# Fitting a minibinder to a glutaredoxin

The surface this binder covers is a patchwork of loops and helix edges, where aromatic side chains lie beside a proline, a cysteine and exposed backbone. It belongs to a glutaredoxin from Halothiobacillus, and the binder is a helical protein of 63 residues.

Target sequence: MSEQTGSSSDTSSDVPIVEVYLSAFCPYCHFAKRLLKEQGLEFSTISVDFHSDRRAEMEQRSGRETVPQIFIGQTHVGGYDDLSALVSSGKLPALLEKERTRPHIQPNVQPDVHE

Starting binder: SSERVFRMKMVGALAMSRRMGLSIREAMGLFGMDDEEALERVLRFRRSPEAEEAVREYNRYYQ

Structure prediction before any mutation:
């Protein structure tokens, strides 16, 4: 009969995928991770240390040579200063909402759980 | 990993000291370096002719 049609809030949050290209030799990378945690966001890390292919990927996606580089969904936020500005300006919630309503179709990056 | 890693942290500490207005010891803390031998090595490198280029190269990739 009628089970719940509800889909109610089983998607308690369709949080967009957050990705951080980073290096162990970068204090701003630590600051970026801490800032994301303070905002309650989970994120994947992509270490470029000793991975020329990942560094090339970062450069192609971001157009930049520096770490960190942060992506929220399909949006390239930039580095730590860009993330910090996004947070301090109060625009992070709007970006999260925009990306939450975008289709999820790119599940190709695996987080590094070693190191 | 030993000497190459230390050198990268040392150069990073010099770069961050300049960029953030931190003392050398404070900047070393960002990289987990806190002993007096490390401090002496960093200060000696700072006076070397290679330091400026090394800092410039570091700043190219770490923002």
């Amino acid at each position: 009969m009628s089970e719940q049609t509800g889909s109610s809030s089983d998607t308690s949050s369709d949080v967009p995928i957050v990705e951080v290209y980073l290096s162990a030799f970068c204090p701003y990378c630590h600051f970026a991770k801490r800032l994301l945690k303070e905002q309650g966001l989970e994120f994947s890390t992509i270490s470029v240390d000793f991975h020329s292919d990942r560094r090339a990927e970062m450069e192609q996606r971001s157009g930049r040579e520096t770490v960190p580089q942060i992506f929220i969904g399909q949006t390239h936020v930039g580095g730590y200063d860009d993330l910090s500005a996004l947070v301090s300006s109060g625009k992070l919630p709007a970006l999260l909402e925009k990306e939450r309503t975008r289709p999820h179709i790119q599940p190709n990056v695996q987080p590094d759980v070693h190191e | 990993s030993s000497e190459r890693v230390f050198r990268m942290k040392m150069v990073g500490a010099l770069a961050m000291s300049r960029r953030m207005g931190l003392s050398i010891r404070e900047a070393m803390g960002l990289f987990g370096m806190d002993d007096e031998e490390a401090l002496e090595r960093v200060l000696r490198f700072r006076r070397s002719p290679e330091a400026e280029e090394a800092v410039r190269e570091y700043n190219r990739y770490y923002q």

All structures and effects on binding here are computed, and none has been tested by experiment. Each round makes one or two swaps in the parent, the best design so far.

## Helix 2 and the tail

Binder L30 and F31, in helix 2, both rest against target P27. Does swapping them together, L30E and F31D, compromise binding? Yes, it is predicted to, and the starting design remains the parent. The variant finds no reliable placement on the target. Two carboxylates are probably poor partners for a nonpolar proline ring, though we cannot divide the blame between them.

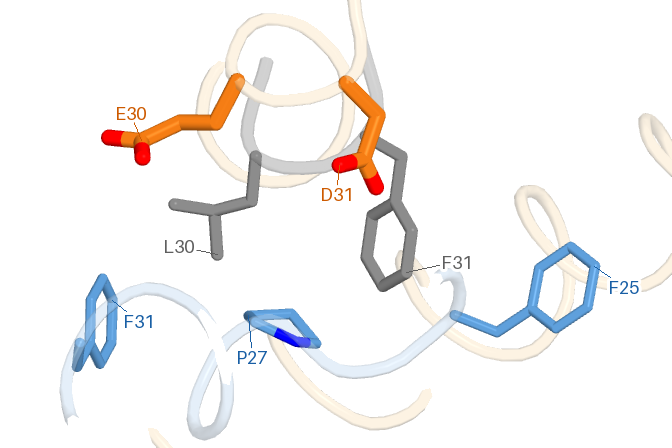
L30E and F31D are overlaid on the parent's pose near target F25, P27 and F31, with old side chains gray, new ones orange and target residues blue. These views use one predicted model apiece and draw its polar contacts as dashes; the text goes by what most predictions agree on, which may be fewer bonds.

Y62, in the binder's C-terminal tail, lies against target F25, C26 and V67. Can you tell whether Y62L damages the interface? Yes, predicted binding suffers, and we keep the tyrosine. No convincing complex emerges. Leucine is hydrophobic too, but may lack the flat face needed to span these neighbors.

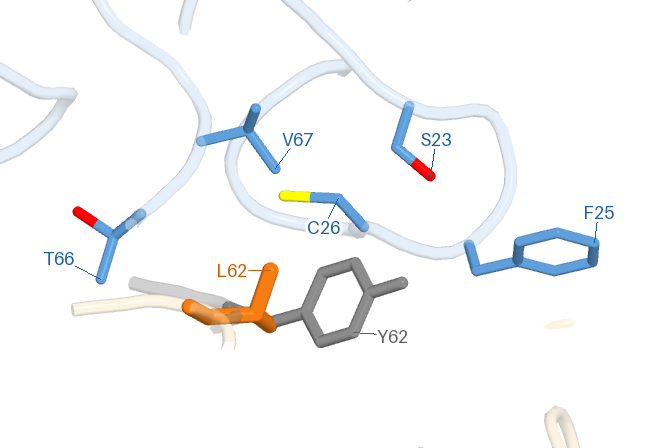
Y62L is overlaid on the parent's pose near target F25, C26 and V67.

## Helix 1 and the C-terminal end

In binder helix 1, M8 touches target F25, while M16 touches target P27 and Y28. Would you keep or drop a variant with M8V and M16Q? Keep it: predicted binding improves greatly, and it becomes the parent.

V8 still meets F25, and Q16 retains only P27. Farther away, binder Q63 leaves target T66, settles against P68 and Y80, and forms a hydrogen bond to the Y80 backbone. The swaps may let the tail seat better, but neither can claim the credit alone.

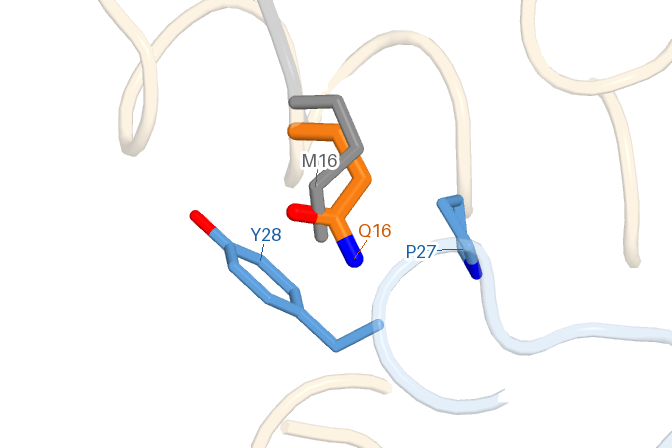
M16Q is shown with target P27 and Y28.

Binder M20, also in helix 1, now leans on target Y28 and F31. If we can afford only variants that improve binding, does M20G qualify? It doesn't: predicted binding falls sharply, so methionine stays. The model cannot place this variant with confidence. Glycine leaves nothing to cover the two rings and may also loosen the helix.

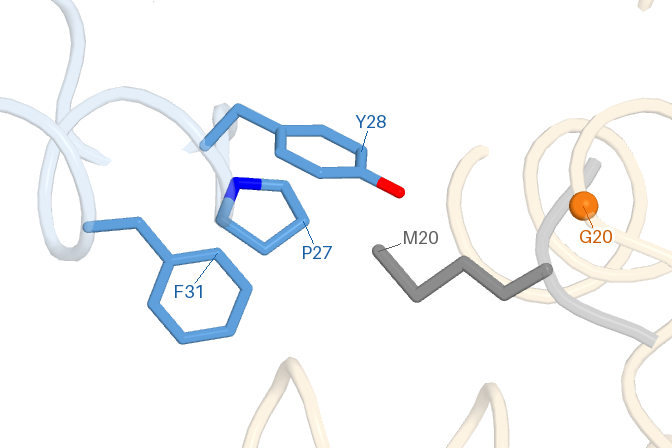
M20G is shown with target P27, Y28 and F31.

N59, in binder helix 4, only grazes target T66. Is N59F bad news for binding? No, it is good news: predicted binding rises, and F59 joins the parent. Yet the phenylalanine also just brushes T66, so the contacts do not explain the gain.

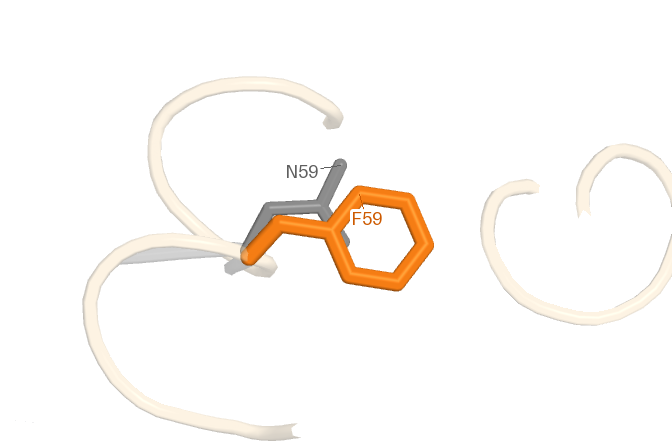
N59F is shown with no target residue close enough to draw.

Binder Y62 now contacts target S23 as well as F25, C26 and V67. Is it fair to say that Y62T outperforms the parent? No, it is predicted to do far worse, and we set it aside. It has no dependable pose. Threonine, like leucine, lacks a ring, and its short side chain probably leaves much of this patch uncovered.

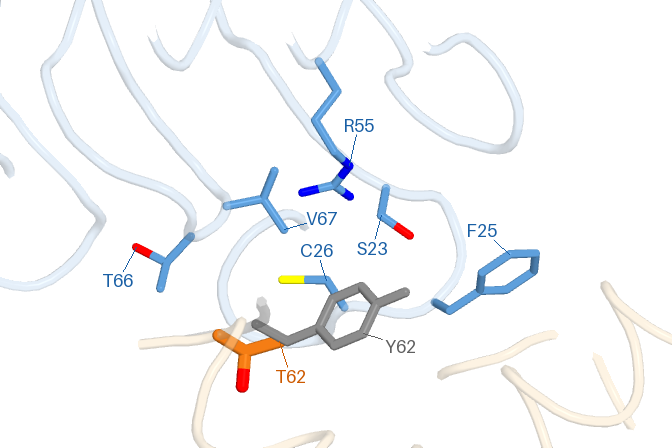
Y62T is shown with target S23, F25, C26 and V67.

## Around the target's proline and its aromatic neighbors

Binder V8 touches target F25, and binder F31 touches both F25 and P27. Does pairing V8I with F31M compromise binding? No, the prediction roughly matches the parent, which we retain. Both new residues keep the old partners, suggesting some tolerance for other nonpolar side chains, at least in this combination.

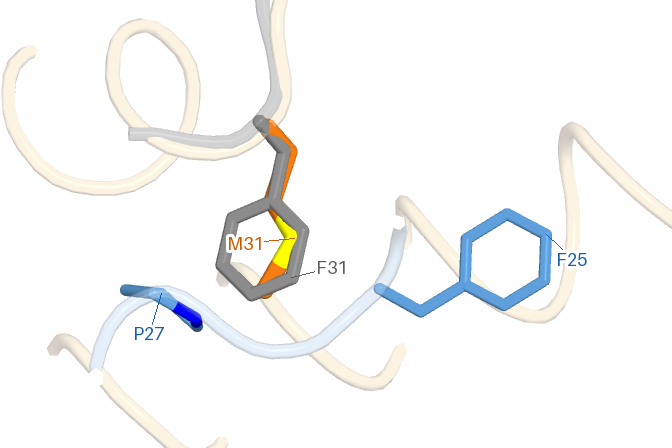
F31M is shown with target F25 and P27.

R19, in binder helix 1, lies along target Y28 and forms a salt bridge with target D81. Does R19K damage the interface? No, it is predicted to benefit binding, and K19 is carried forward. Lysine keeps the Y28 contact but loses the salt bridge. Its slimmer tip may fit better beside the ring, though the contacts alone cannot account for the improvement.

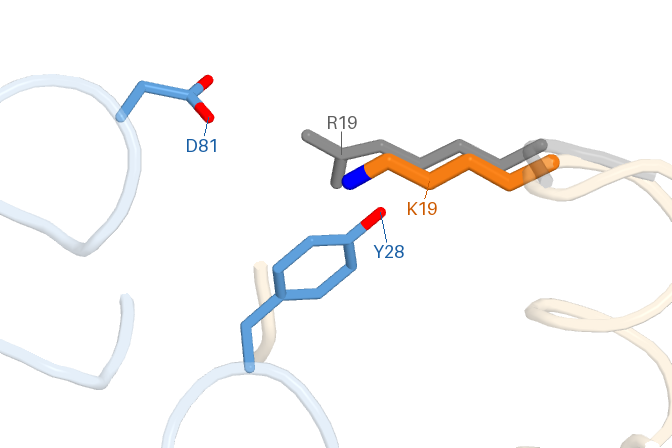
R19K is shown with target Y28 and D81.

Return to binder F31, against target F25 and P27. Would you keep F31L or drop it? Drop it: predicted binding suffers badly. No trustworthy pose remains. Since methionine was tolerated alongside V8I, a ring seems optional here; the shorter, branched leucine may have the wrong reach or shape.

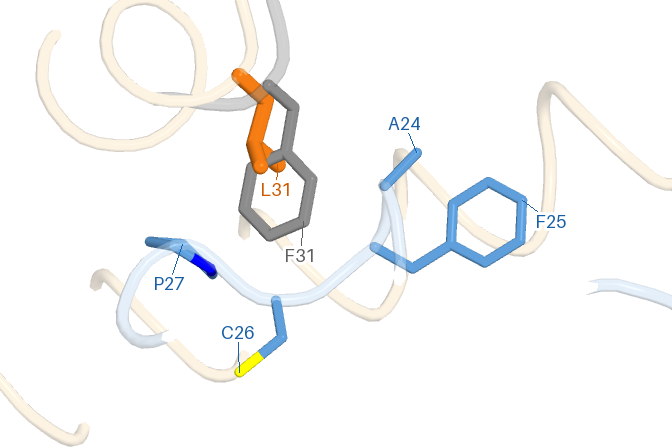
F31L is overlaid on the parent's pose near target F25, C26 and P27.

## From helix 4 back to helix 1

Y61, in binder helix 4, rests against target R55 and makes a backbone-to-backbone hydrogen bond with target V67. With room only for improvements, does Y61L qualify? It doesn't: predicted binding drops steeply, and Y61 stays. The complex becomes uncertain. Leucine could make the same backbone bond, so the likelier loss is the ring against the arginine, which may hold that backbone in position.

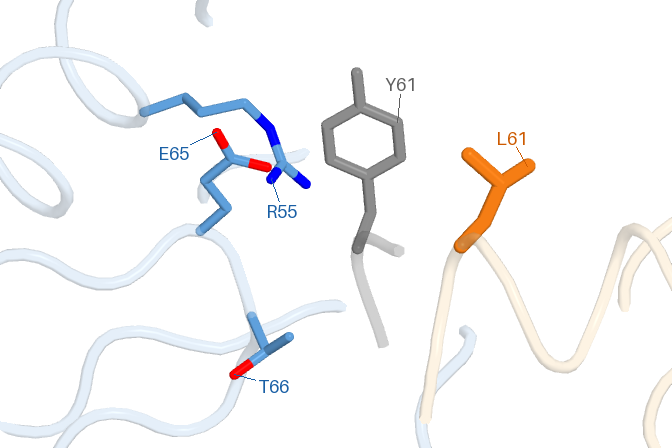
Y61L is shown with target R55, E65 and T66.

Binder Q16 sits against target P27. Does Q16F spell trouble for binding? Yes, predicted binding suffers heavily, and we keep glutamine. The variant has no well-defined pose. Aromatic rings often stack well on proline, but this one may be too bulky and rigid for a place that has held flexible methionine and glutamine.

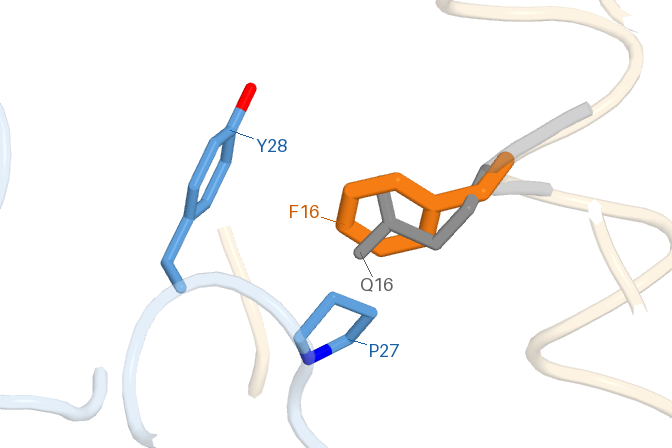
Q16F is shown with target P27 and Y28.

Now take binder Q16, on target P27, together with binder K19, on target Y28. Would you say that Q16H with K19R outperforms the parent? It is predicted to underperform, so the parent stands. H16 reaches both P27 and Y28, and R19 still meets Y28, so an added contact need not help. Undoing the favorable lysine swap could explain the decline, leaving histidine's own effect unclear.

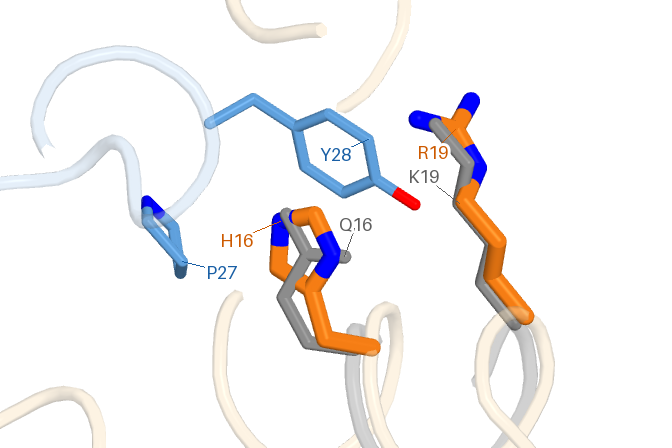
Q16H and K19R are shown with target P27 and Y28.

## The two ends of the binder

Near the start of helix 1, binder V5 touches target F25 and F50, while K19 lies farther along on target Y28. Does V5E with K19R compromise binding? Yes, in the prediction it does, and neither swap is kept. E5 holds F25 but loses F50, and R19 stays on Y28. A charge between two phenylalanines is plausibly costly, but the returning arginine again confounds the comparison.

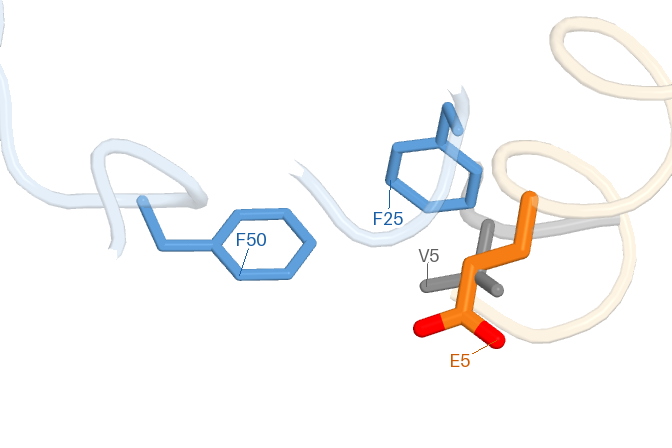
V5E is shown with target F25 and F50.

Binder Y62 still spans target S23, F25, C26 and V67. Can you say whether Y62F harms the interface? It likely does not: predicted binding holds about level, and the parent is unchanged. F62 keeps all the same partners. The ring therefore seems to do the work, with little help from the hydroxyl.

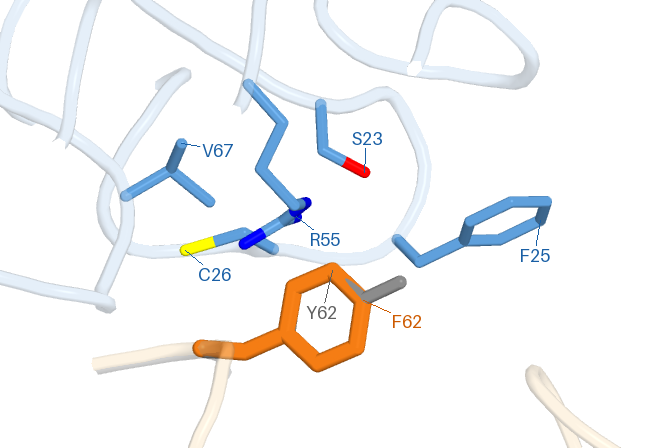
Y62F is shown with target S23, F25, C26 and V67.

Y58, in binder helix 4, makes a hydrogen bond to the backbone of target F25, beside the patch that binder Y62 covers. Would you keep or drop Y58L with Y62R? Drop it: predicted binding is far weaker. The model offers no credible arrangement. Leucine cannot supply that side-chain hydrogen bond, and arginine brings charge to a largely nonpolar patch; either could be responsible.

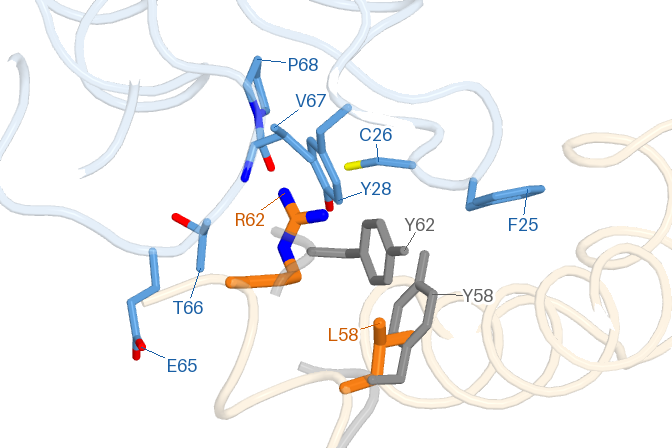
Y58L and Y62R are overlaid on the parent's pose near target F25, C26 and V67.

Q63 ends the binder, nestled against target Y28, P68 and Y80. It pairs backbones with target V67 and forms hydrogen bonds to D81 and the Y80 backbone. If only gains are worth paying for, does Q63N qualify? It doesn't: predicted binding plunges, so Q63 stays. No secure pose is found. Asparagine offers the same amide on a chain one carbon shorter, probably too short to satisfy these partners together.

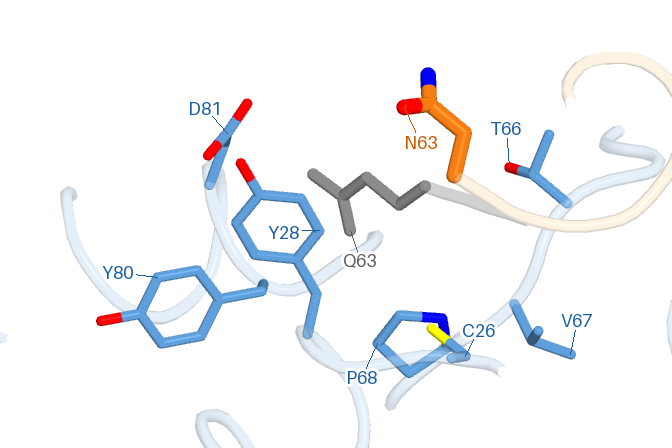
Q63N is shown with target Y28, V67, P68, Y80 and D81.

Consider again binder Y62, on target S23, F25, C26 and V67. Is Y62W bad news? Yes, predicted binding is much worse, and tyrosine remains. The variant cannot be positioned reliably. Tryptophan's double ring may overfill a space that suits tyrosine and phenylalanine.

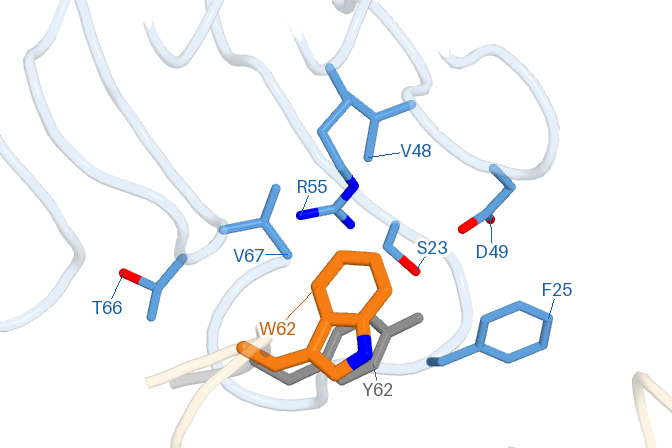
Y62W is overlaid on the parent's pose near target S23, F25 and V67.

Binder V5 contacts target F25 and F50, and binder Q16 contacts target P27. Is it true that V5E with Q16F outperforms the parent? No, it is predicted to fall far short and is discarded. Its placement is unresolved. Q16F did much the same alone, so we learn little about the glutamate.

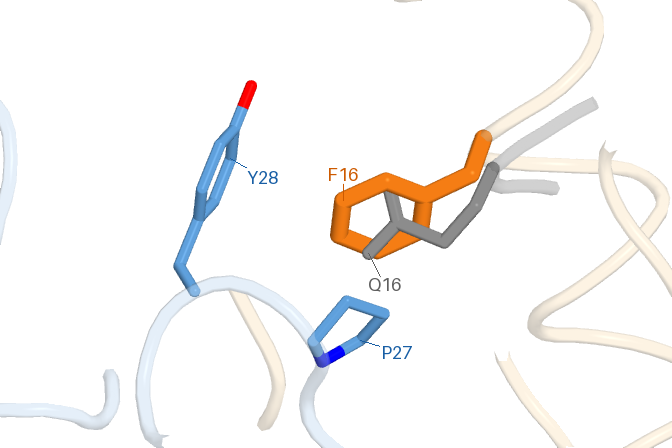
Q16F is shown with target P27 and Y28.

## The whole interface

The best design carries M8V, M16Q, N59F and R19K. It is predicted to bind far better than the start, with a confidently modeled interface.

Final binder: SSERVFRVKMVGALAQSRKMGLSIREAMGLFGMDDEEALERVLRFRRSPEAEEAVREYFRYYQ

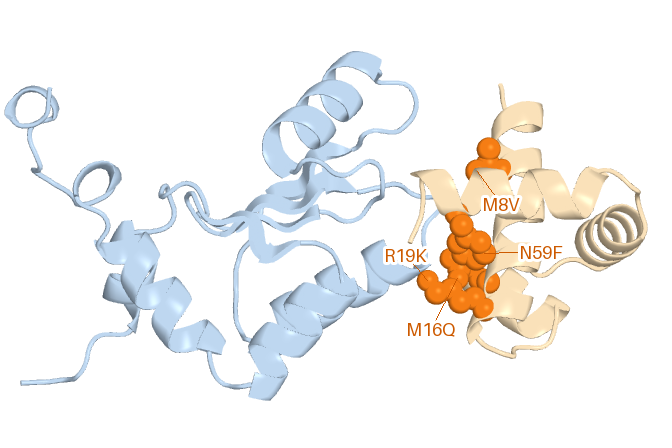
The final complex shows the target in pale blue and the binder in pale orange, with side chains changed from the start as orange spheres.

So what does this target want? At the binder's C-terminal end, the predictions favor precise shapes: tyrosine at 61 against target R55, tyrosine or phenylalanine at 62 over target F25, C26 and V67, and glutamine at 63 reaching target Y80 and D81. Binder residues 61 and 63 also pair backbones with target V67. Binder Y58 bonds to the target F25 backbone, though it was never changed alone, and F59 is favored for reasons unknown.

Along helices 1 and 2, the predictions favor nonpolar cover for target F25 and P27, supplied by binder V5, V8, L30 and F31, with I8 and M31 tolerated together. Binder Q16 sits well beside target P27, lysine is preferred to arginine at 19, and M20 covers target Y28 and F31.

The models argue against phenylalanine at binder position 16, glycine at 20, leucine at 31 or 61, leucine, threonine or tryptophan at 62, and asparagine at 63. Acidic residues on the nonpolar face also look unfavorable, although they were tried only in paired swaps.